Nanobody variants against Campylobacterota FliJ

A helical methionine, with a tyrosine and a leucine nearby and charged residues around them, marked the site modelled for a nanobody (VHH) on the flagellar protein FliJ from Campylobacterota. All structures and binding effects here came from computation, not experiment.

Target sequence: MIKEIHVKQIRIRYIRVLEKFFTRTVSLLKLENFDHELFKKRTLKNYEEMQKAEEIELYSSYMTDVKNFIEKTMQFVNEHSKTFENERAILLKDANLLQKEKKSQSYSKDKHKHKKFNDEY

Starting nanobody: QVQLQESGGGLVQAGGSLRLSCAKSGRTLVVLAMGWFRQAPGKEREFVAAIILFLGRTNYADSVKGRFTILRDKGMNTAYLQMNSLEPEDTAVYYCAAPTWSTDGSEEPDFWGQGTQVTVSS

Predicted complex (target, then binder):
Amino acid sequence: MIKEIHVKQIRIRYIRVLEKFFTRTVSLLKLENFDHELFKKRTLKNYEEMQKAEEIELYSSYMTDVKNFIEKTMQFVNEHSKTFENERAILLKDANLLQKEKKSQSYSKDKHKHKKFNDEY
Amino acid sequence: QVQLQESGGGLVQAGGSLRLSCAKSGRTLVVLAMGWFRQAPGKEREFVAAIILFLGRTNYADSVKGRFTILRDKGMNTAYLQMNSLEPEDTAVYYCAAPTWSTDGSEEPDFWGQGTQVTVSS
Repeated sequence: MIKEIHVKQIRIRYIRVLEKFFTRTVSLLKLENFDHELFKKRTLKNYEEMQKAEEIELYSSYMTDVKNFIEKTMQFVNEHSKTFENERAILLKDANLLQKEKKSQSYSKDKHKHKKFNDEY
Repeated sequence: QVQLQESGGGLVQAGGSLRLSCAKSGRTLVVLAMGWFRQAPGKEREFVAAIILFLGRTNYADSVKGRFTILRDKGMNTAYLQMNSLEPEDTAVYYCAAPTWSTDGSEEPDFWGQGTQVTVSS
């Protein structure tokens, strides 16, 4: 019971940390004056911050895809590419697909919110 | 750059167990994967096991599946190779390596440790 509550809190925190990395990465990729050296530097800092969170098993396909996006991002950052142009394009395409996947999950949850609106507003 | 330092090798009887450790040092490069290779006298260096540090995904050579387990520290500074049910054929110098992007060992790693001797007596 108490252990079960702590496990849920750890999982929620871990999910938030992973999604924060994703959101920050997308923001950096979309900067009008994109600078790949700044991107690599910021992404490394964000990755180190993310690793401070307590890790726990995640089960959804969406979160699996988020973790795979993070791994691919770090693989590209660790490469010695001079321009990062192809890598940026691939990551932006992958990020768009992930954002669509997240919206599908949020739409499902929003159906339950409509009942809450009927009860009180 | 990245420096890799192995420990935990030694002499063990057949059927015994050893745990190898590999500590990563160096702050200028994120190591995303770590692996173990081994080289017996007169043979080519062969892939043993690898782990993707963030994902925790593992891969093993067929010859060690079920007997060896690769593990990582949550801080991702250390990888371990737990070797159980050791056989004389496992006798080799074991090398820690990184990064290993291929989980089957088909690509050469960028960084190698000095190696640690594992000797399995019958």

Numbering ran sequentially along each chain, not by an antibody scheme. Each variant was made from the baseline, the best nanobody so far, and compared with it.

The first variant combined p.Leu32Thr in CDR1 with p.Phe54Leu and p.Leu55Lys in CDR2. Leu32 had rested on target Met74 and Gln75, Phe54 on target Leu18, Met50, Lys67 and Ile70, and Leu55 on target Lys67 and Glu71. Predicted binding suffered, and no reliable pose emerged. Reduced hydrophobic packing was a plausible cause, though no single mutation could be blamed.

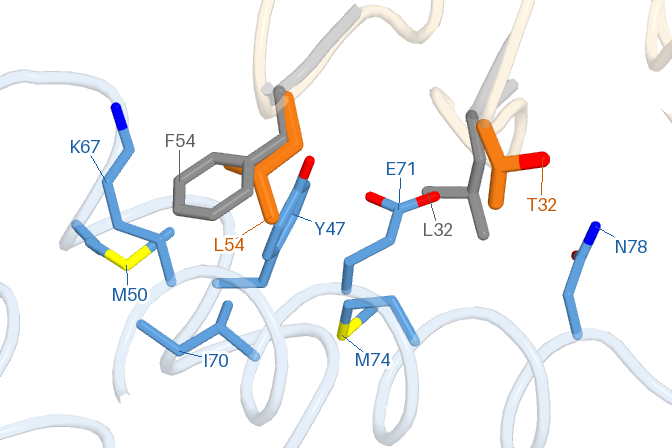
Mutations p.Phe54Leu and p.Leu32Thr overlaid on the baseline pose, with old side chains gray, new ones orange, and target residues including Ile70 and Met74 blue. Throughout, dashed lines are the polar contacts of just the one model drawn; only those that persist from model to model count as bonds in the text.

The next variant, p.Leu32Ile with p.Leu55Ile, replaced the leucine on target Met74 and Gln75 and the one on target Lys67 and Glu71. Modelled binding deteriorated, and the nanobody could not be placed with certainty. Isoleucine matches leucine in size but branches nearer the backbone, so shape seemed to matter at one or both positions.

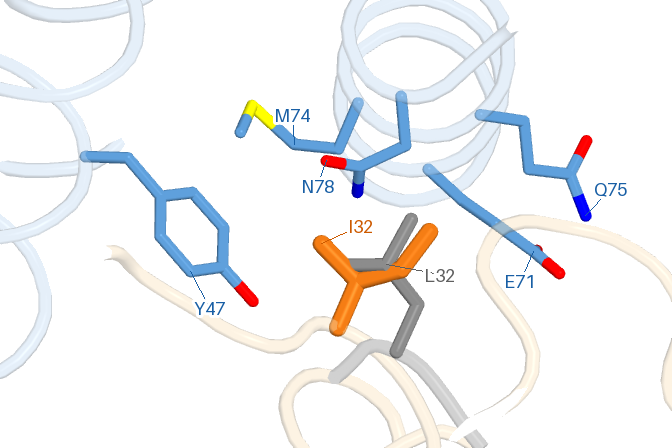
Mutation p.Leu32Ile beside target Tyr47, Met74 and Gln75.

Mutation p.Leu29Pro in CDR1 came with p.Thr100Val and p.Trp101Gly in CDR3. Leu29 had grazed target Asn78, Thr100 had lacked a steady partner, and Trp101 had lain against target Gln75. This nanobody was predicted to bind far more avidly and became the baseline. None of the new residues held a steady contact, but binder Arg27 gained a salt bridge to target Glu48, while binder Met76 left target Gln51. Stiffening one loop and removing bulk from the other may have let the nanobody settle differently, though the contributions were not separated.

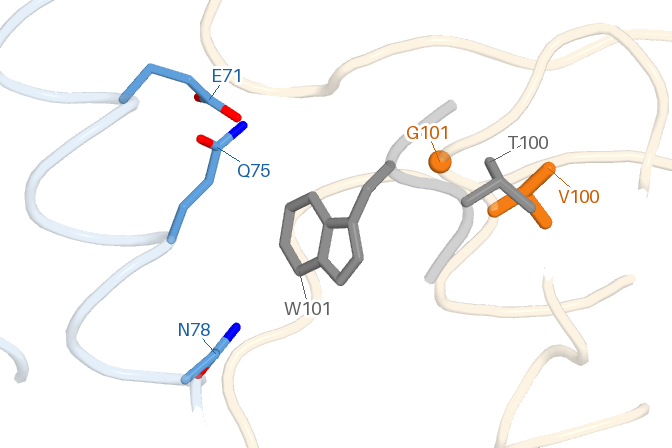
Mutations p.Trp101Gly and p.Thr100Val near target Glu71, Gln75 and Asn78.

On its own, p.Leu32Phe put an aromatic ring where leucine had met target Met74 and Gln75. The variant fell far short of the baseline in predicted binding and gave no dependable pose. The ring was perhaps too bulky to sit well against this helix.

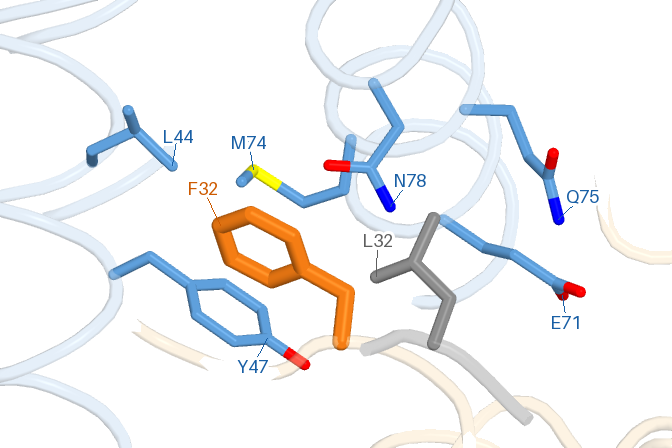
Mutation p.Leu32Phe among target Tyr47, Met74, Gln75 and Asn78.

Another variant joined p.Arg27Trp, p.Ile52Val and p.Phe54Asp. Arg27 had paired with target Glu48, Ile52 had brushed target Glu71, and Phe54 had sat among target Leu18, Met50, Lys67 and Ile70. The combination greatly hindered computed binding, leaving the pose unresolved. Removing a salt bridge and putting a carboxylate in a largely nonpolar patch were both plausible costs.

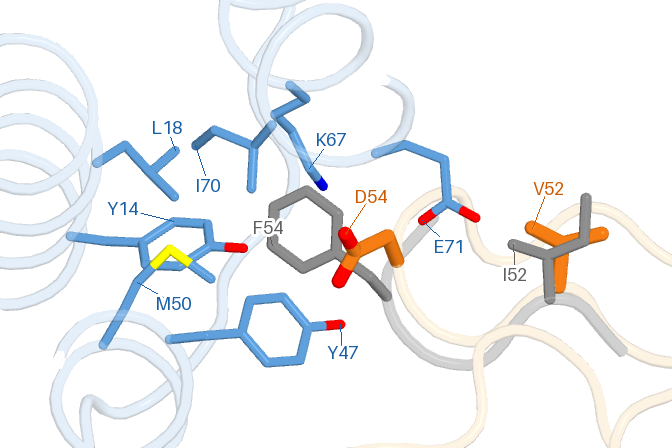
Mutations p.Phe54Asp and p.Ile52Val overlaid on the baseline pose near target Leu18, Met50, Ile70 and Glu71.

Mutations p.Val30Phe and p.Leu55Asn were tried together. Val30 had nestled against target Leu44, Tyr47 and Met74, with a backbone hydrogen bond to target Asn78, and Leu55 had lain on target Lys67 and Glu71. The result was a large loss in predicted affinity, with no trustworthy pose. Crowding at binder position 30, lost nonpolar contact at 55, or both could have been responsible.

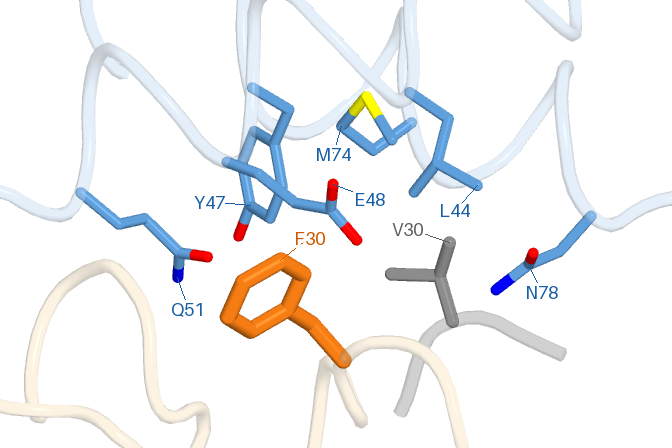
Mutation p.Val30Phe overlaid on the baseline pose near target Leu44, Tyr47 and Met74.

The single mutation p.Leu55Tyr replaced the leucine lying along target Lys67 and Glu71. Predicted binding suffered badly, and no clear placement was found. Lysine and glutamate have nonpolar stems beneath their charged tips, and leucine probably fitted these better than a broad, rigid ring.

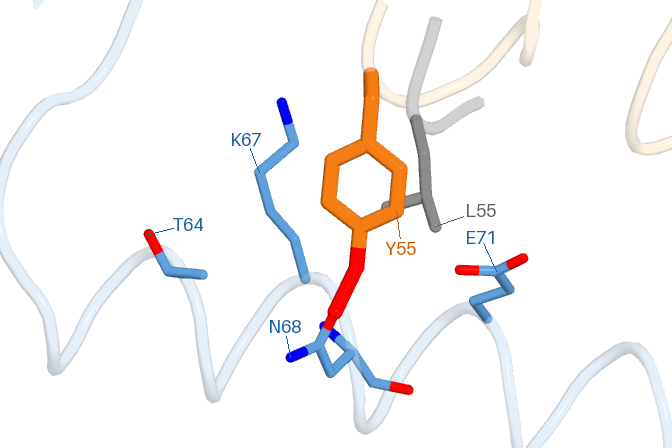
Mutation p.Leu55Tyr beside target Thr64, Lys67, Asn68 and Glu71.

With p.Phe54Glu, an acid replaced the ring that had touched target Leu18, Met50, Lys67 and Ile70. Modelled binding deteriorated sharply, and the pose was uncertain. Despite the nearby lysine, this patch appeared to favor hydrocarbon, since a partly buried charge must give up water.

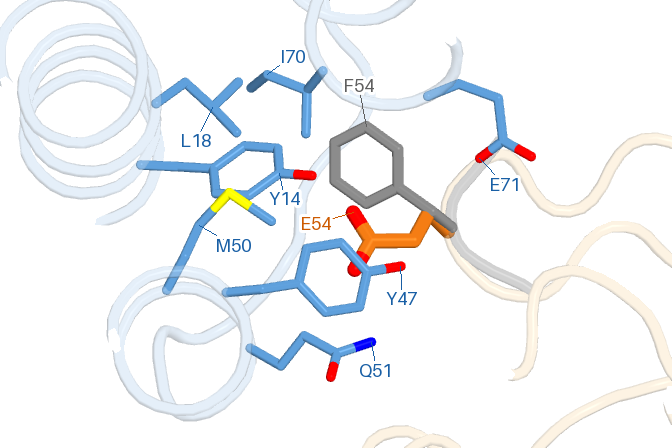
Mutation p.Phe54Glu overlaid on the baseline pose near target Leu18, Tyr47, Met50 and Ile70.

Mutation p.Ile52Asp changed a residue that had only skimmed target Glu71. The nanobody was expected to bind far less avidly, and it had no reliable pose. Repulsion between the new aspartate and that glutamate was a likely reason.

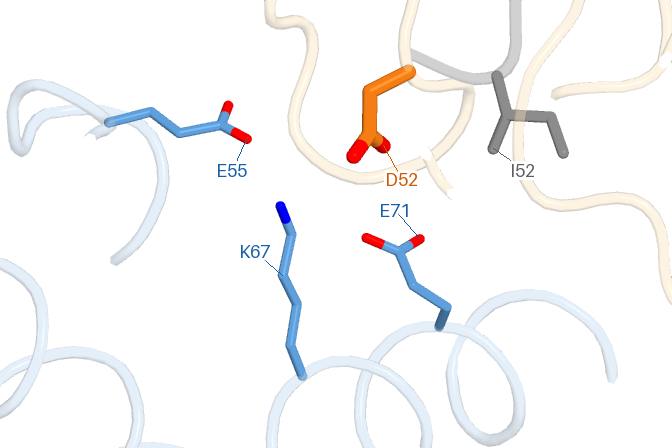
Mutation p.Ile52Asp near target Glu55, Lys67 and Glu71.

Next, p.Leu32Asn swapped the leucine on target Met74 and Gln75 for an amide of similar shape. In the predictions it underperformed the baseline by a wide margin and yielded no convincing pose. Alongside the phenylalanine result, this suggested that the position needed both nonpolar character and a suitable size.

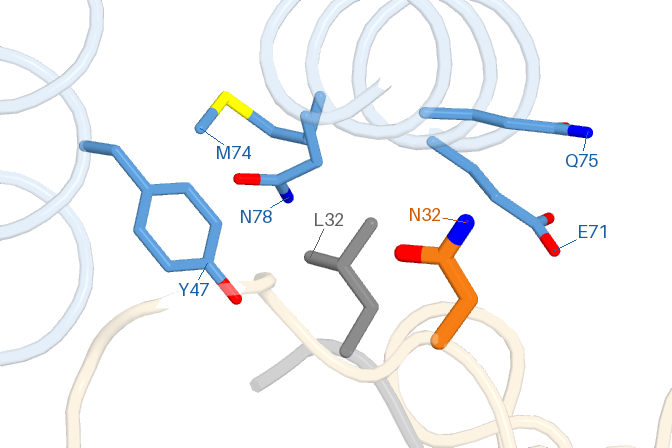
Mutation p.Leu32Asn beside target Glu71, Met74 and Gln75.

Mutation p.Ile52Lys put a long, basic side chain where isoleucine had lightly touched target Glu71. It helped predicted binding, and the variant became the baseline. Lys52 made only glancing contact with target Glu71 and Gln75. No salt bridge appeared, but the opposite effects of aspartate and lysine suggested a looser attraction to the nearby negative charge.

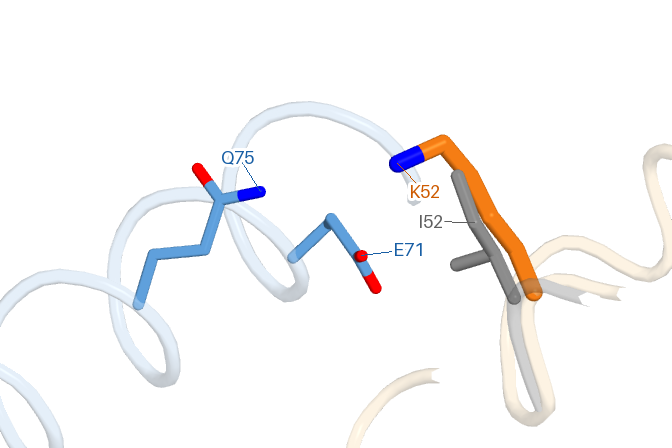
Mutation p.Ile52Lys near target Glu71 and Gln75.

The following variant paired p.Val30Ser with p.Phe54His. In this baseline, Val30 had touched target Met74 and kept its backbone hydrogen bond to target Asn78, while Phe54 had contacted target Leu18, Tyr47, Met50, Lys67 and Ile70. A large loss in computed affinity followed, without a settled pose. Both mutations made packing residues more polar, and either could have accounted for it.

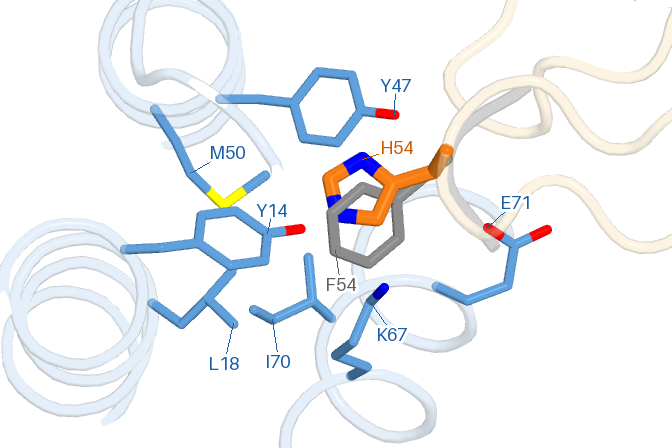
Mutation p.Phe54His overlaid on the baseline pose near target Leu18, Tyr47, Met50 and Ile70.

Mutation p.Phe54Ile was combined with p.Pro99Trp in CDR3. Phe54 had occupied that same patch around target Ile70, and Pro99 had made no lasting target contact. Predicted binding improved, and both mutations entered the baseline. Ile54 lay against target Tyr47, Lys67, Ile70 and Glu71, while Trp99 found no steady partner. Binder Thr28, Pro29 and Val30 gained packing on target Leu44, Asn78 and Tyr47, respectively, and binder Leu55 lost its contact with target Glu71. A smaller hydrophobe may have let CDR1 sit closer, although Trp99 could also have acted by reshaping CDR3.

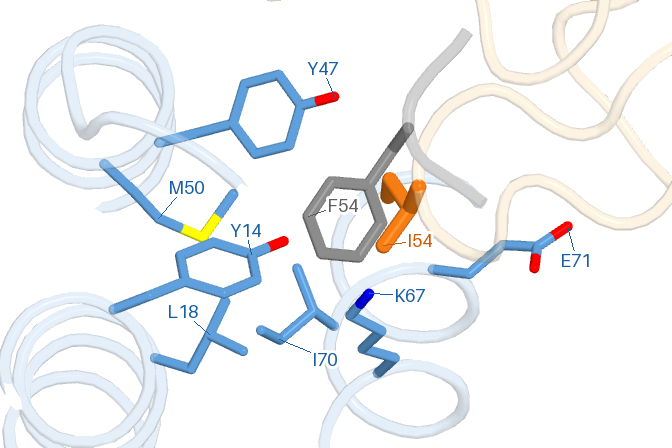
Mutation p.Phe54Ile among target Tyr47, Lys67, Ile70 and Glu71.

A further variant carried p.Thr28Arg, p.Leu32Phe and the reversion p.Ile54Phe. Thr28 had touched target Leu44, Leu32 target Met74 and Gln75, and Ile54 target Tyr47, Lys67, Ile70 and Glu71. The nanobody was predicted to bind much less avidly. Arg28 stayed on target Leu44, Phe32 added target Glu71 to leucine's partners, and Phe54 again reached target Leu18 and Met50. Binder Met76 regained target Gln51, but binder Leu55 lost its packing on target Asn68, and binder Thr103 its hydrogen bond to target Glu71. The rings may have shifted the nanobody unfavorably, consistent with the earlier result for p.Leu32Phe alone.

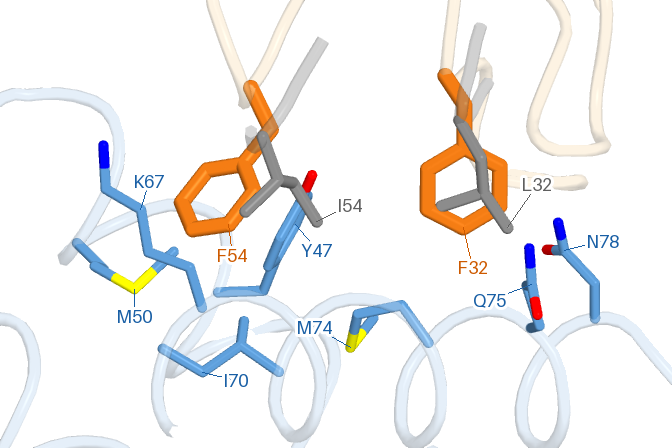
Mutations p.Ile54Phe and p.Leu32Phe near target Met50, Ile70, Met74 and Gln75.

Mutations p.Arg27Tyr and p.Leu55Ser came as a pair. Arg27 had leaned on target Leu44 while bridging to target Glu48, and Leu55 had rested on target Lys67 and Asn68. The variant underperformed the baseline in modelled binding. Tyr27 only grazed target Glu48, and Ser55 scarcely reached target Lys67 and Glu71, so the missing salt bridge and thinner packing were likely causes.

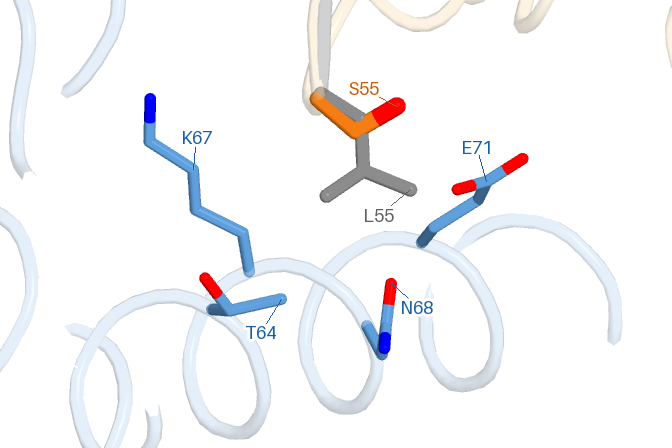
Mutation p.Leu55Ser beside target Thr64, Lys67, Asn68 and Glu71.

The best design overall carried p.Leu29Pro, p.Ile52Lys, p.Phe54Ile, p.Pro99Trp, p.Thr100Val and p.Trp101Gly. It was predicted to bind far better than the starting nanobody, with a confidently modelled interface.

Final sequence: QVQLQESGGGLVQAGGSLRLSCAKSGRTPVVLAMGWFRQAPGKEREFVAAIKLILGRTNYADSVKGRFTILRDKGMNTAYLQMNSLEPEDTAVYYCAAWVGSTDGSEEPDFWGQGTQVTVSS

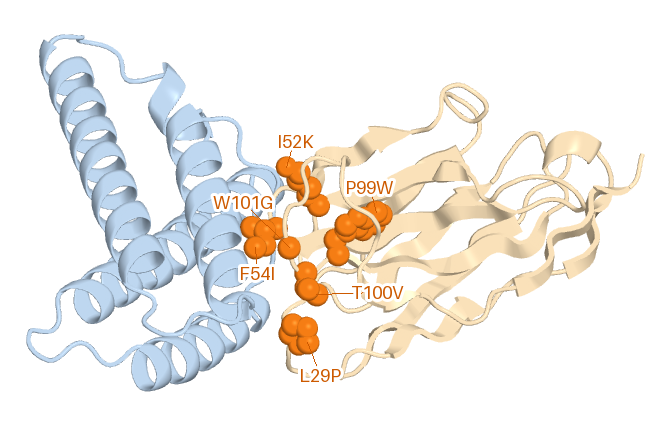
The final complex, with FliJ pale blue, the nanobody pale orange, and side chains that differed from the start as orange spheres.

Overall, the predictions favored medium-sized aliphatic side chains at the binder's core contacts: Val30 on target Tyr47 and Met74, Leu32 on target Met74 and Gln75, Ile54 on the patch around target Ile70, and Leu55 on target Lys67 and Asn68. Binder Thr28 and Pro29 extended this packing. Around the core they favored positive charge facing the target's glutamates, with binder Arg27 and framework Arg72 forming salt bridges to target Glu48 and Glu55, respectively, and binder Lys52 near target Glu71. CDR3 supplied hydrogen bonds, from the Val100 backbone to target Asn78 and from Thr103 to target Glu71.

Single mutations argued against acids at binder positions 52 and 54, phenylalanine or asparagine at 32, and tyrosine at 55. With less certainty, because those mutations came in combinations, the predictions also favored keeping Arg27 and Val30 and avoiding small polar or charged replacements for Leu55.